# Fitting a minibinder to a strand edge and helix face on an Exiguobacterium oxidoreductase

This site poses a mixed chemical problem. An exposed strand offers backbone groups that need hydrogen-bond partners, the helix beside it presents a greasy face, and charged side chains border both. A binder has to cover the nonpolar surface without stranding polar groups away from water.

The target is an oxidoreductase from Exiguobacterium: MKTGFIAITGATSGIGYAIAQTFIQKGYRVLLLGRRIDRLASLASDDVLIRQVAATDRAALDASLAEATEAFGPVEAIINNAGRMLLGQIETQDPAEWDEMFDVNALGVLHGMQAVLPSMVKRKTGTIINISSIAGKKTFADHAAYVGTKFAVHAMSENVRGEVASHGVRVMTIAPGVVETELLGHTTSDAIKDGYNEWKQSIDGGLDPQVVADTVLFAFEQPQYVNIREIVLAPTKQLD

The starting binder has 68 residues: DESLAELLERLREALKAVKERNPGDGEKAEEELTEVVKSYLKEYLSRRPDPKQRRNLVNIEVTVDVAN

The predicted pose of the binder on its target:
């Protein structure tokens, strides 16, 4: 029996869309959040609430969670997946790109966690899943700011996990390697994009987003007393 | 010919057994749980229907906690 809902940020494409489909197909009620919500129309149902919410808009996030809570019952999990990858050399990169990545990738995760934690701590149950990257564990050329945001996600996740563990709340990090998504497309330098795509071809492409979605569902569905702190996964041919 | 549901049920029983064997010994429980979860996750992913995706098998690192 369904007893609440799963919130998913960045649900309109890539990993977030695959996660949304996977949880819906498994029978969960979901709140889907993103900017380009027209892409979610085919997922609409009585068990799915779709709201246009930027990861950085805390008031809209709070309002959407309240609405989903009224419709579906308590938030059982949030999957903080919204992210931007704007690669560049620090000497020449537009600083506005740094601001955007830190706002979405790092602060967006903090907002997502804080928005659900009062309810989860009071209820002594709930799960936060933060989608990070292997760029949160090691560095890559042209990734300086992006790596910084993903290292921050890992560190913040670990610290918050410690704060809430005694309340029975889980905090998990999923760190994929390269995935076949539109994420690189946000990068403005054609030279950097071309080099990245050549490298990706040399390892026969990235993970299918469905693999990441399956991993997220697997981690969520473990008993509440089991906290899978971190799962790192990458294509076998990816050396890094 | 085990189904995915049967695999996950075996995992739930294995997790329960590890916790029951290790009440109050968090470090040993965490090590044993980590290996169980890693093994089952690899098997779970290998069974997913994606014949075009050659990279369903991945390098997996897992860290697990048990609440007392």
């Amino acid at each position: 029996m369904k007893t609440g809902f799963i919130a998913i940020t960045g649900a309109t494409s890539g990993i977030g869309y695959a996660i949304a489909q996977t949880f819906i197909q498994k029978g969960y009620r979901v709140l889907l959040l993103g900017r380009r919500i027209d892409r979610l129309a085919s997922l609409a149902s009585d068990d799915v609430l779709i709201r246009q919410v930027a990861a950085t808009d805390r008031a809209a996030l709070d309002a959407s969670l309240a609405e989903a809570t009224e419709a579906f019952g308590p938030v059982e999990a949030i999957i903080n997946n919204a992210g931007r990858m704007l690669l560049g050399q620090i000497e020449t990169q537009d600083p506005a790109e740094w601001d955007e990545m830190f706002d979405v990738n790092a602060l967006g995760v903090l907002h997502g966690m804080q928005a659900v934690l009062p309810s989860m701590v009071k209820r002594k149950t709930g799960t936060i899943i933060n989608i990070s990257s292997i760029a949160g564990k090691k560095t890559f050329a042209d990734h300086a700011a992006y790596v910084g945001t993903k290292f921050a996600v890992h560190a913040m996740s670990e610290n918050v996990r410690g704060e809430v563990a005694s309340h029975g709340v889980r905090v998990m990090t999923i760190a994929p390697g390269v995935v076949e998504t539109e994420l690189l497309g946000h990068t403005t330098s054609d030279a950097i994009k071309d080099g990245y795509n050549e490298w990706k071809q040399s390892i026969d492409g990235g993970l299918d987003p469905q693999v990441v979605a399956d991993t997220v569902l697997f981690a969520f569905e473990q008993p509440q007393y089991v906290n899978i702190r971190e799962i790192v996964l990458a294509p076998t041919k990816q050396l890094d | 010919d085990e189904s995915l549901a049967e695999l996950l049920e075996r995992l739930r029983e294995a997790l329960k057994a590890v916790k029951e064997r290790n009440p109050g010994d968090g470090e040993k429980a965490e090590e044993e749980l980590t290996e169980v979860v890693k093994s089952y996750l690899k098997e779970y992913l290998s069974r997913r229907p994606d014949p075009k995706q050659r990279r369903n098998l991945v390098n997996i690192e897992v860290t697990v906690d048990v609440a007392n």

Every structure here is computed rather than measured, and changes in binding reflect how favorably each modelled interface is judged.

The binder lays two helices over the target's F218 and pairs a strand with the target's strand around E230 and V232. Swaps always refer to the binder, and each mutant is built on and compared with the running best.

## Helix 2 and the paired strand

L45->E, in binder helix 2, gives a much lower predicted affinity. The leucine only grazes the target's V211, D214 and T215, yet with glutamate there is no reliable bound arrangement. A carboxylate beside a valine and an aspartate plausibly pays for both lost hydration and charge repulsion. The starting design stays the running best.

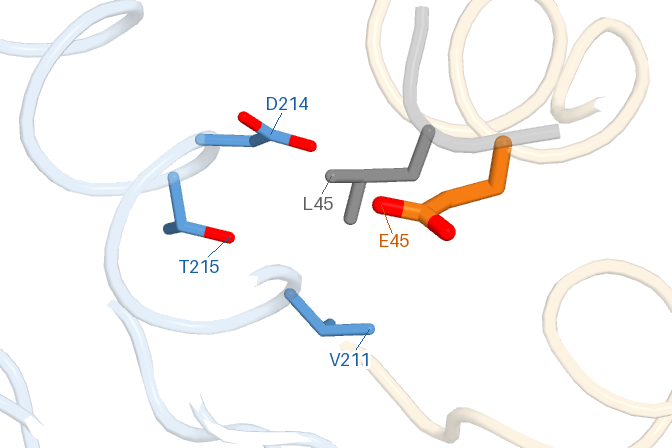
L45->E near target V211, D214 and T215, with the old side chain in gray, the new one in orange and target residues in blue. The close-ups each come from a single predicted structure, whose polar contacts are dashed; the text goes by what most predictions agree on, which may be fewer bonds.

With D65->E on the binder strand, predicted affinity is about the same. Aspartate forms salt bridges with the target's R161 and R229. Glutamate gives up the R229 bridge but still packs against that residue, and it keeps the R161 bridge and the backbone pairing with N227. Either acid seems to suit this basic patch, and the swap is not kept.

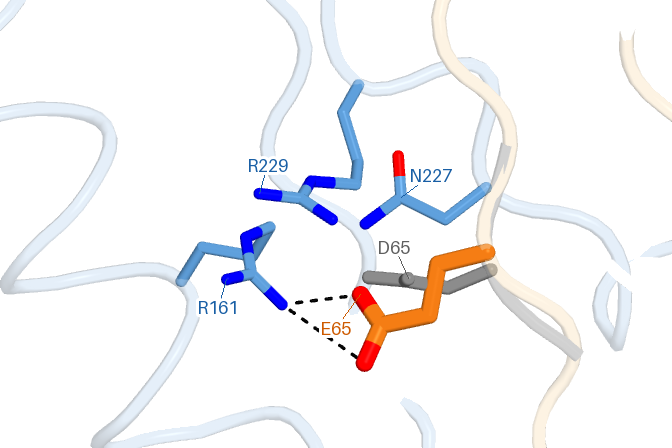
D65->E with target R161, N227 and R229.

Predicted affinity is far lower for L41->R + E61->W. Binder L41 had rested on the target's F218 and I231, while E61 paired with V232 along the strand. The mutant cannot be placed with confidence and is dropped. Putting a charge into that greasy patch is the likelier culprit, although the bulky tryptophan could contribute.

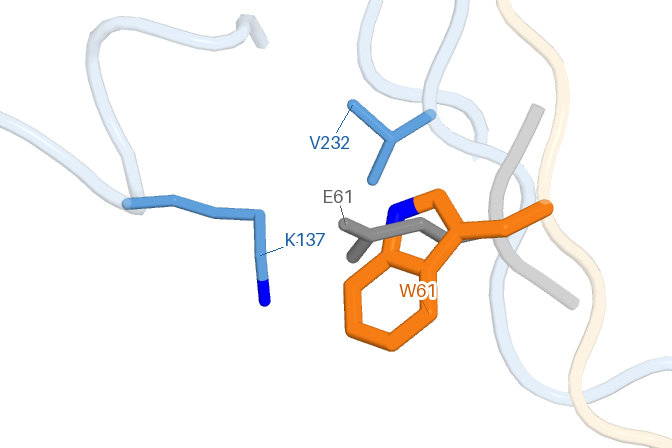
E61->W beside target K137 and V232.

## The connecting loop and the helical face

P49->Q, in the loop after helix 2, leads to higher predicted affinity. Proline has no consistent target contact, and glutamine just brushes the target's V211. Meanwhile, binder D50 no longer sits close to the like-charged target D208. Removing proline's backbone constraint may let the loop relieve that repulsion. This mutant becomes the running best.

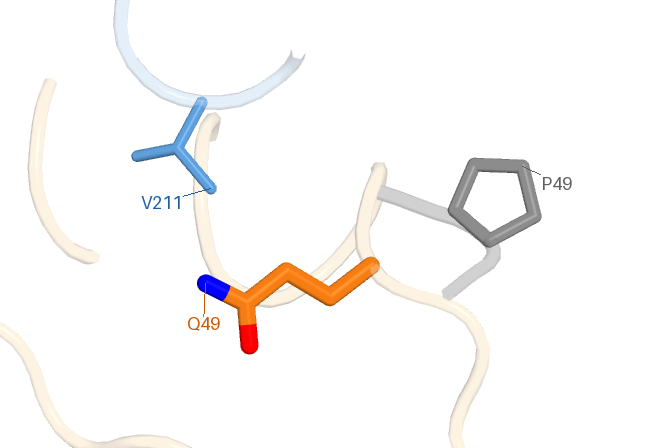
P49->Q near target V211.

For K19->Y in helix 1, predicted affinity is lower. Lysine packs on the target's Y225, whereas tyrosine finds no lasting contact. Elsewhere, binder N56 gains a backbone hydrogen bond to target T236, and binder L41 loses touch with target T215. A flexible chain may lie along the Y225 ring more easily than a second ring can, so lysine stays.

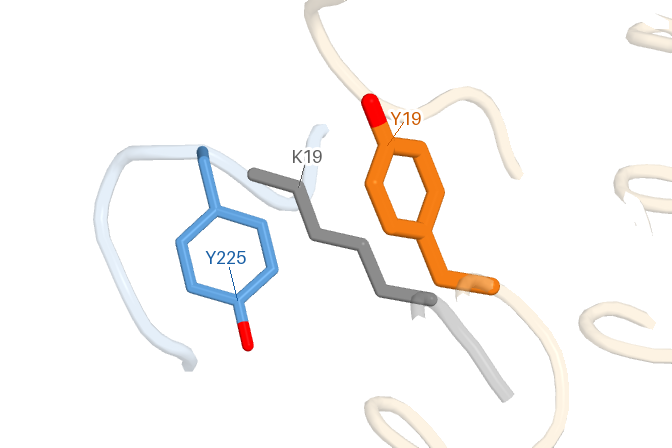
K19->Y next to target Y225.

The mutant R48->K + V64->F has a far lower predicted affinity. Arginine in helix 2 had packed on and salt-bridged the target's D214, and valine on the strand had packed against target I228. No convincing complex emerges, and both swaps are discarded. Lysine keeps the charge with less reach, and phenylalanine may crowd the space by I228, but their effects cannot be separated.

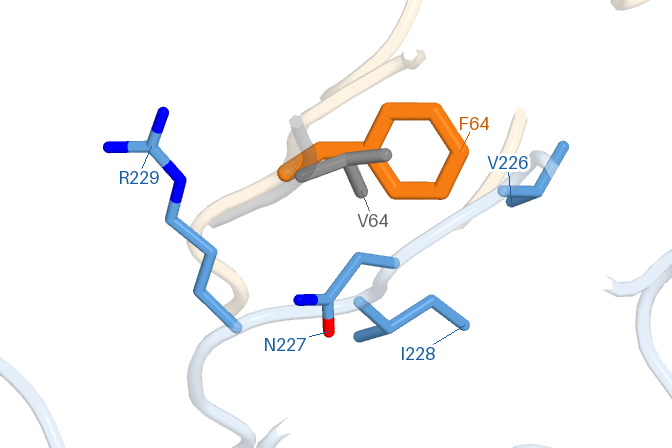
V64->F among target V226, N227, I228 and R229.

Y44->L + L45->H, both in helix 2, leaves predicted affinity lower. Tyrosine covers the target's D214 and F218, while its replacement hardly reaches D214. Histidine at 45 keeps the leucine's packing on target V211, loses that on D214, and hydrogen-bonds to T215 and the V211 backbone.

Binder R48, V62 and V66 pick up packing, but binder L8 and V37 come away from target F218 and I228, respectively. The new polar contacts may not repay the thinner hydrophobic cover, though neither swap is tested alone. The running best is unchanged.

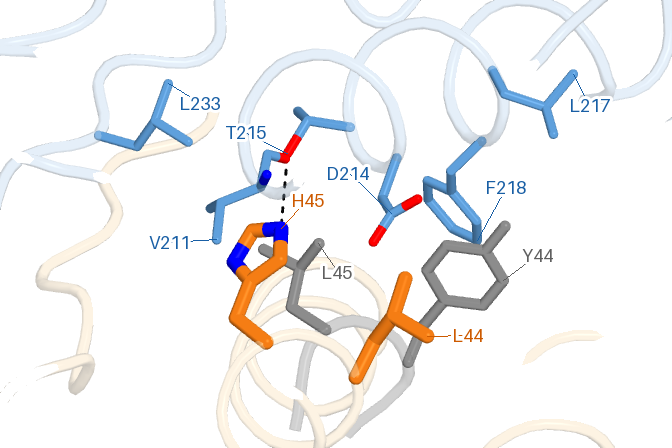
Y44->L + L45->H facing target V211, D214, T215, L217, F218 and L233.

## Along the strand edge

After V58->I, at the start of the binder strand, predicted affinity is essentially unchanged. Isoleucine retains valine's packing on the target's L233 and its backbone hydrogen bond to T236, and it also reaches V211. There appears to be room for the extra carbon but little reward, so valine remains.

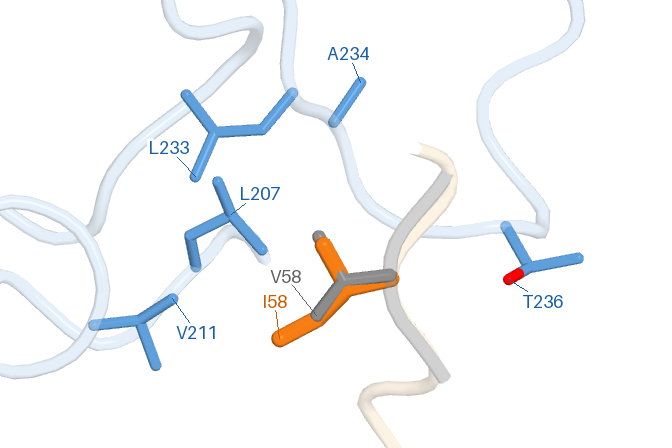
V58->I with target L207, V211, L233, A234 and T236.

E61->P + V66->L makes predicted affinity much lower, and the mutant is set aside. Binder E61 had paired backbone to backbone with target V232, while V66 lightly touched target Y225. The prediction now settles on no dependable binding mode. Proline lacks an amide hydrogen and fits poorly within a strand, so disrupted pairing is a reasonable inference, although the leucine is not cleared.

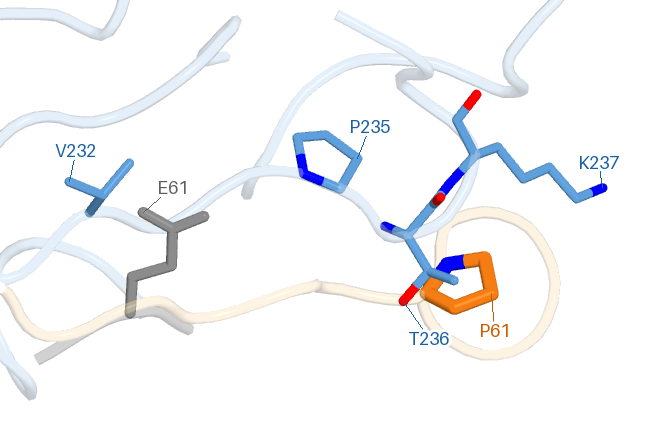
E61->P, overlaid on the earlier design's pose, with target V232, P235, T236 and K237.

Predicted affinity is higher with L8->M + T63->S. In helix 1, methionine packs on the target's F218 as leucine did. On the strand, serine keeps the backbone bonds to target R229 and E230 but loses threonine's packing on R229. Binder D65 also loses its salt bridge to target R161. These contacts do not explain the gain, and neither swap can claim it alone. Both go into the running best.

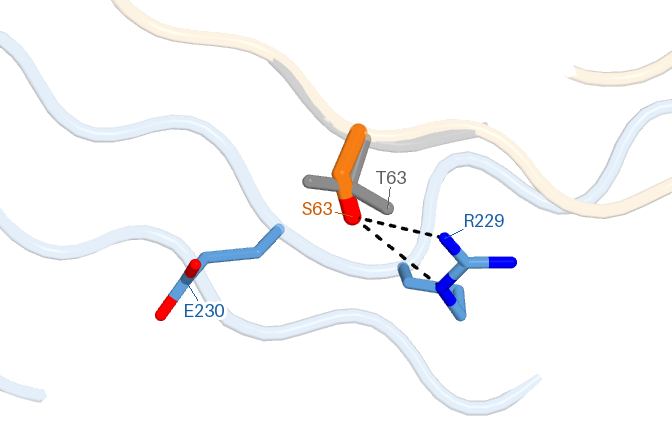
T63->S across from target R229 and E230.

With V37->E + I60->M, predicted affinity is far lower. Valine in helix 2 had packed on the target's F218 and I228, and isoleucine on the strand had skimmed target I231, V232 and L233. No trustworthy docking results, so neither swap is retained. An acid facing hydrophobic residues is the obvious suspect, but methionine's share is unknown.

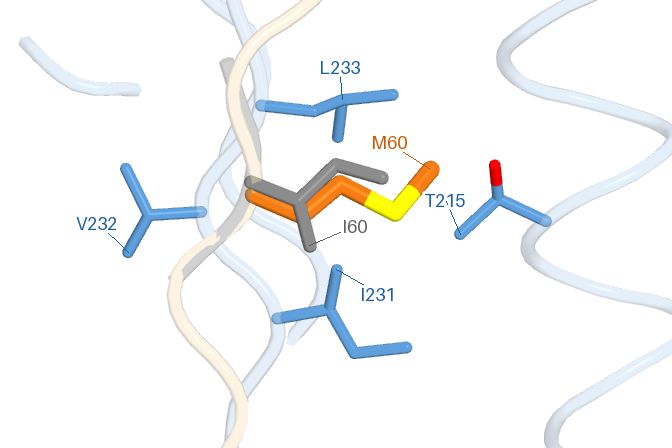
I60->M near target T215, I231, V232 and L233.

The mutant E61->R + A67->M comes out higher in predicted affinity. Arginine preserves the backbone pairing with target V232 and adds a salt bridge to D240, though it also approaches the positive K137. Near the binder's C-terminus, alanine contacted only target Y225. Methionine keeps that packing and backbone bond while spreading across G168, V169, R170, Q224 and N227.

The broader packing is an attractive explanation, but the charge reversal comes with it and may matter too. The pair becomes part of the running best.

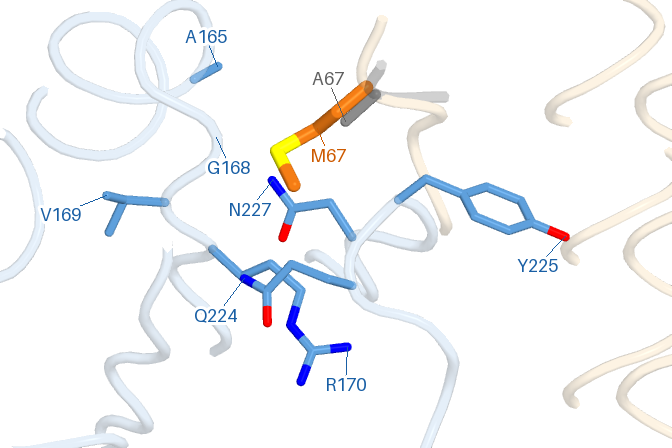
A67->M against target A165, G168, V169, R170, Q224, Y225 and N227.

Tried on this newer background, V58->I makes no real difference to predicted affinity. This time isoleucine trades valine's contacts with target L233 and T236 for packing on V211, and binder N59 gains contact with target L239. The exchange looks roughly even, and valine is kept.

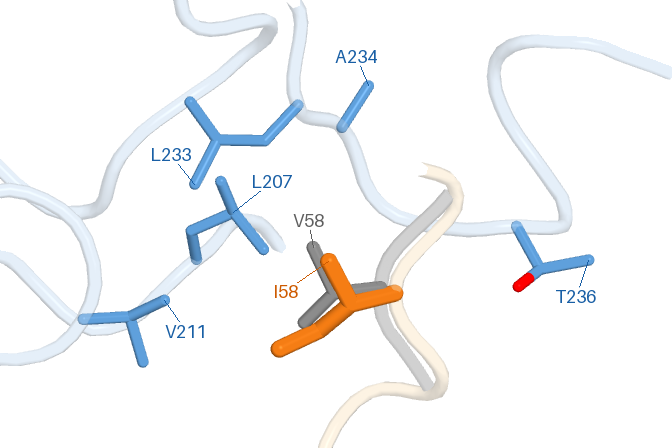
V58->I on the newer background, with target L207, V211, L233, A234 and T236.

## Side-chain packing beside the sheet

For L45->G, predicted affinity is much lower. Leucine packs on the target's D214 in the running best, and the glycine mutant has no well-defined bound position. Glycine removes that packing and tends to destabilize helices. Taken with the glutamate and histidine mutants, this suggests a need for an uncharged, helix-friendly side chain with some bulk. Leucine stays.

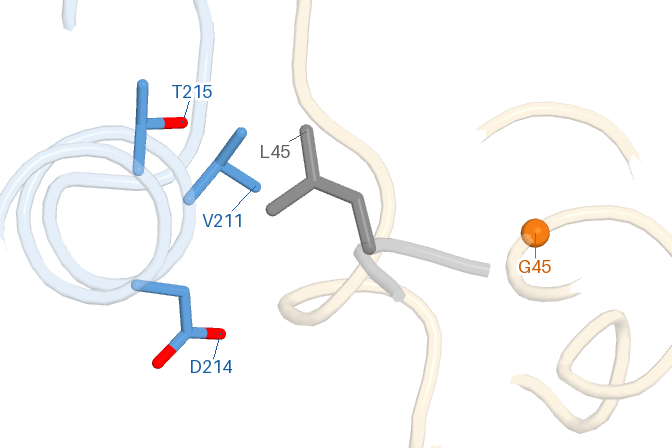
L45->G, overlaid on the earlier design's pose, with target V211, D214 and T215.

V64->A gives a higher predicted affinity. Alanine still packs on the target's I228, as valine did. Binder L15 now reaches target V226, K16 makes a backbone hydrogen bond to target Y225, and L45 packs on target V211, while binder D65 loses its packing on target R229. A smaller side chain may let the helices settle closer, which would also fit the poor showing of the mutant containing F64. This is the new running best.

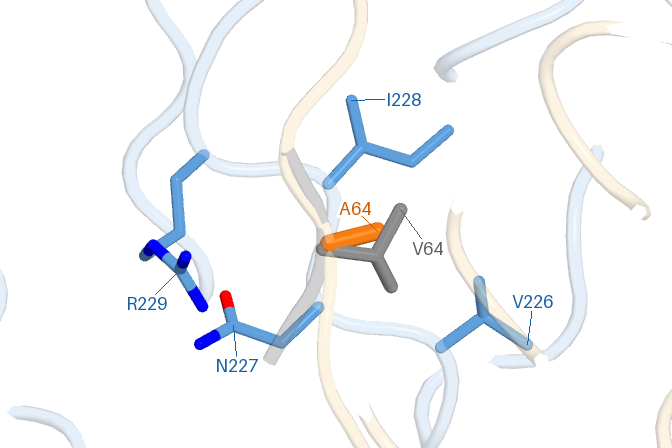
V64->A among target V226, N227, I228 and R229.

With N59->E on the strand, predicted affinity holds about level. Both residues pair with the backbone of target A234, and glutamate adds packing on L239. The main chain seems to do the useful work here, and the swap is not adopted.

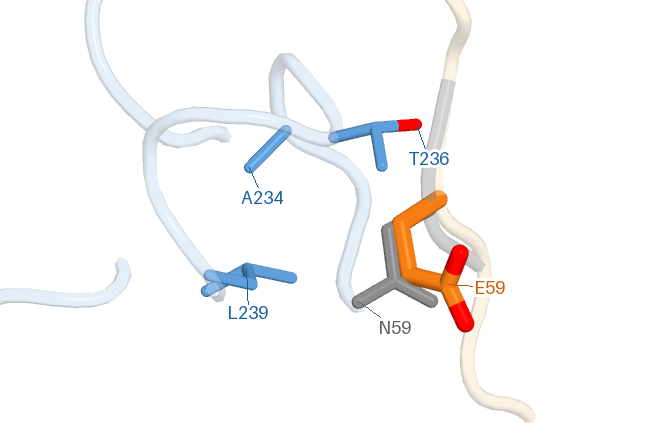
N59->E with target A234, T236 and L239.

## The assembled interface

The best design overall carries L8->M + P49->Q + E61->R + T63->S + V64->A + A67->M. Its predicted affinity is far higher than the starting binder's, and its interface is modelled with confidence.

Its sequence is: DESLAELMERLREALKAVKERNPGDGEKAEEELTEVVKSYLKEYLSRRQDPKQRRNLVNIRVSADVMN

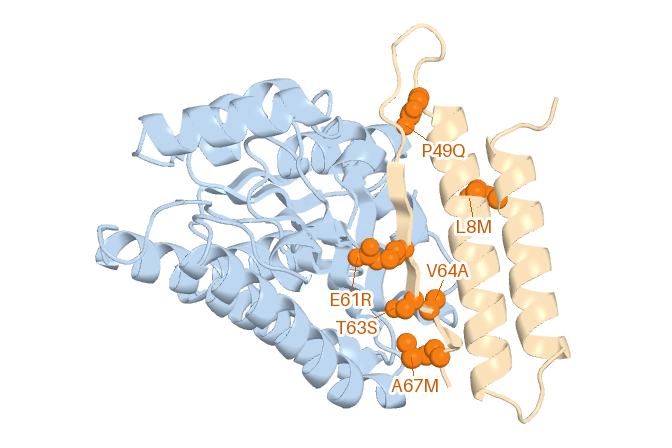
The whole final complex, with the target in pale blue, the binder in pale orange and side chains that differ from the start as orange spheres.

## What this target wants from a binder

The predictions favor an unbroken strand pairing, with binder positions 59, 61, 63 and 65 running along target A234, V232, E230, R229 and N227. Several of these positions accept other side chains, provided the backbone bonds survive. They also favor a small residue at 64 against target I228. Methionine at 67 and arginine at 61 are favored as a pair, although the arginine's bridge to target D240 is absent from the final model. Methionine at 8 and serine at 63 are likewise supported only together.

On the helices, the modelled interface rests on nonpolar or aromatic side chains at binder 8, 11, 40, 41 and 44 around target F218, with V37 on target I228 and L45 on target V211 and D214. Binder K19 lies along target Y225, and glutamine is preferred to proline at 49. At the rim, binder R48 meets target D214, while binder E30 and D65 meet target R229.

The predictions argue against glutamate or glycine at binder 45 and tyrosine at 19. Less firmly, because the evidence comes from double mutants, they also discourage charge at 37 or 41, a bulky ring at 64, loss of the ring at 44 and proline within the paired strand.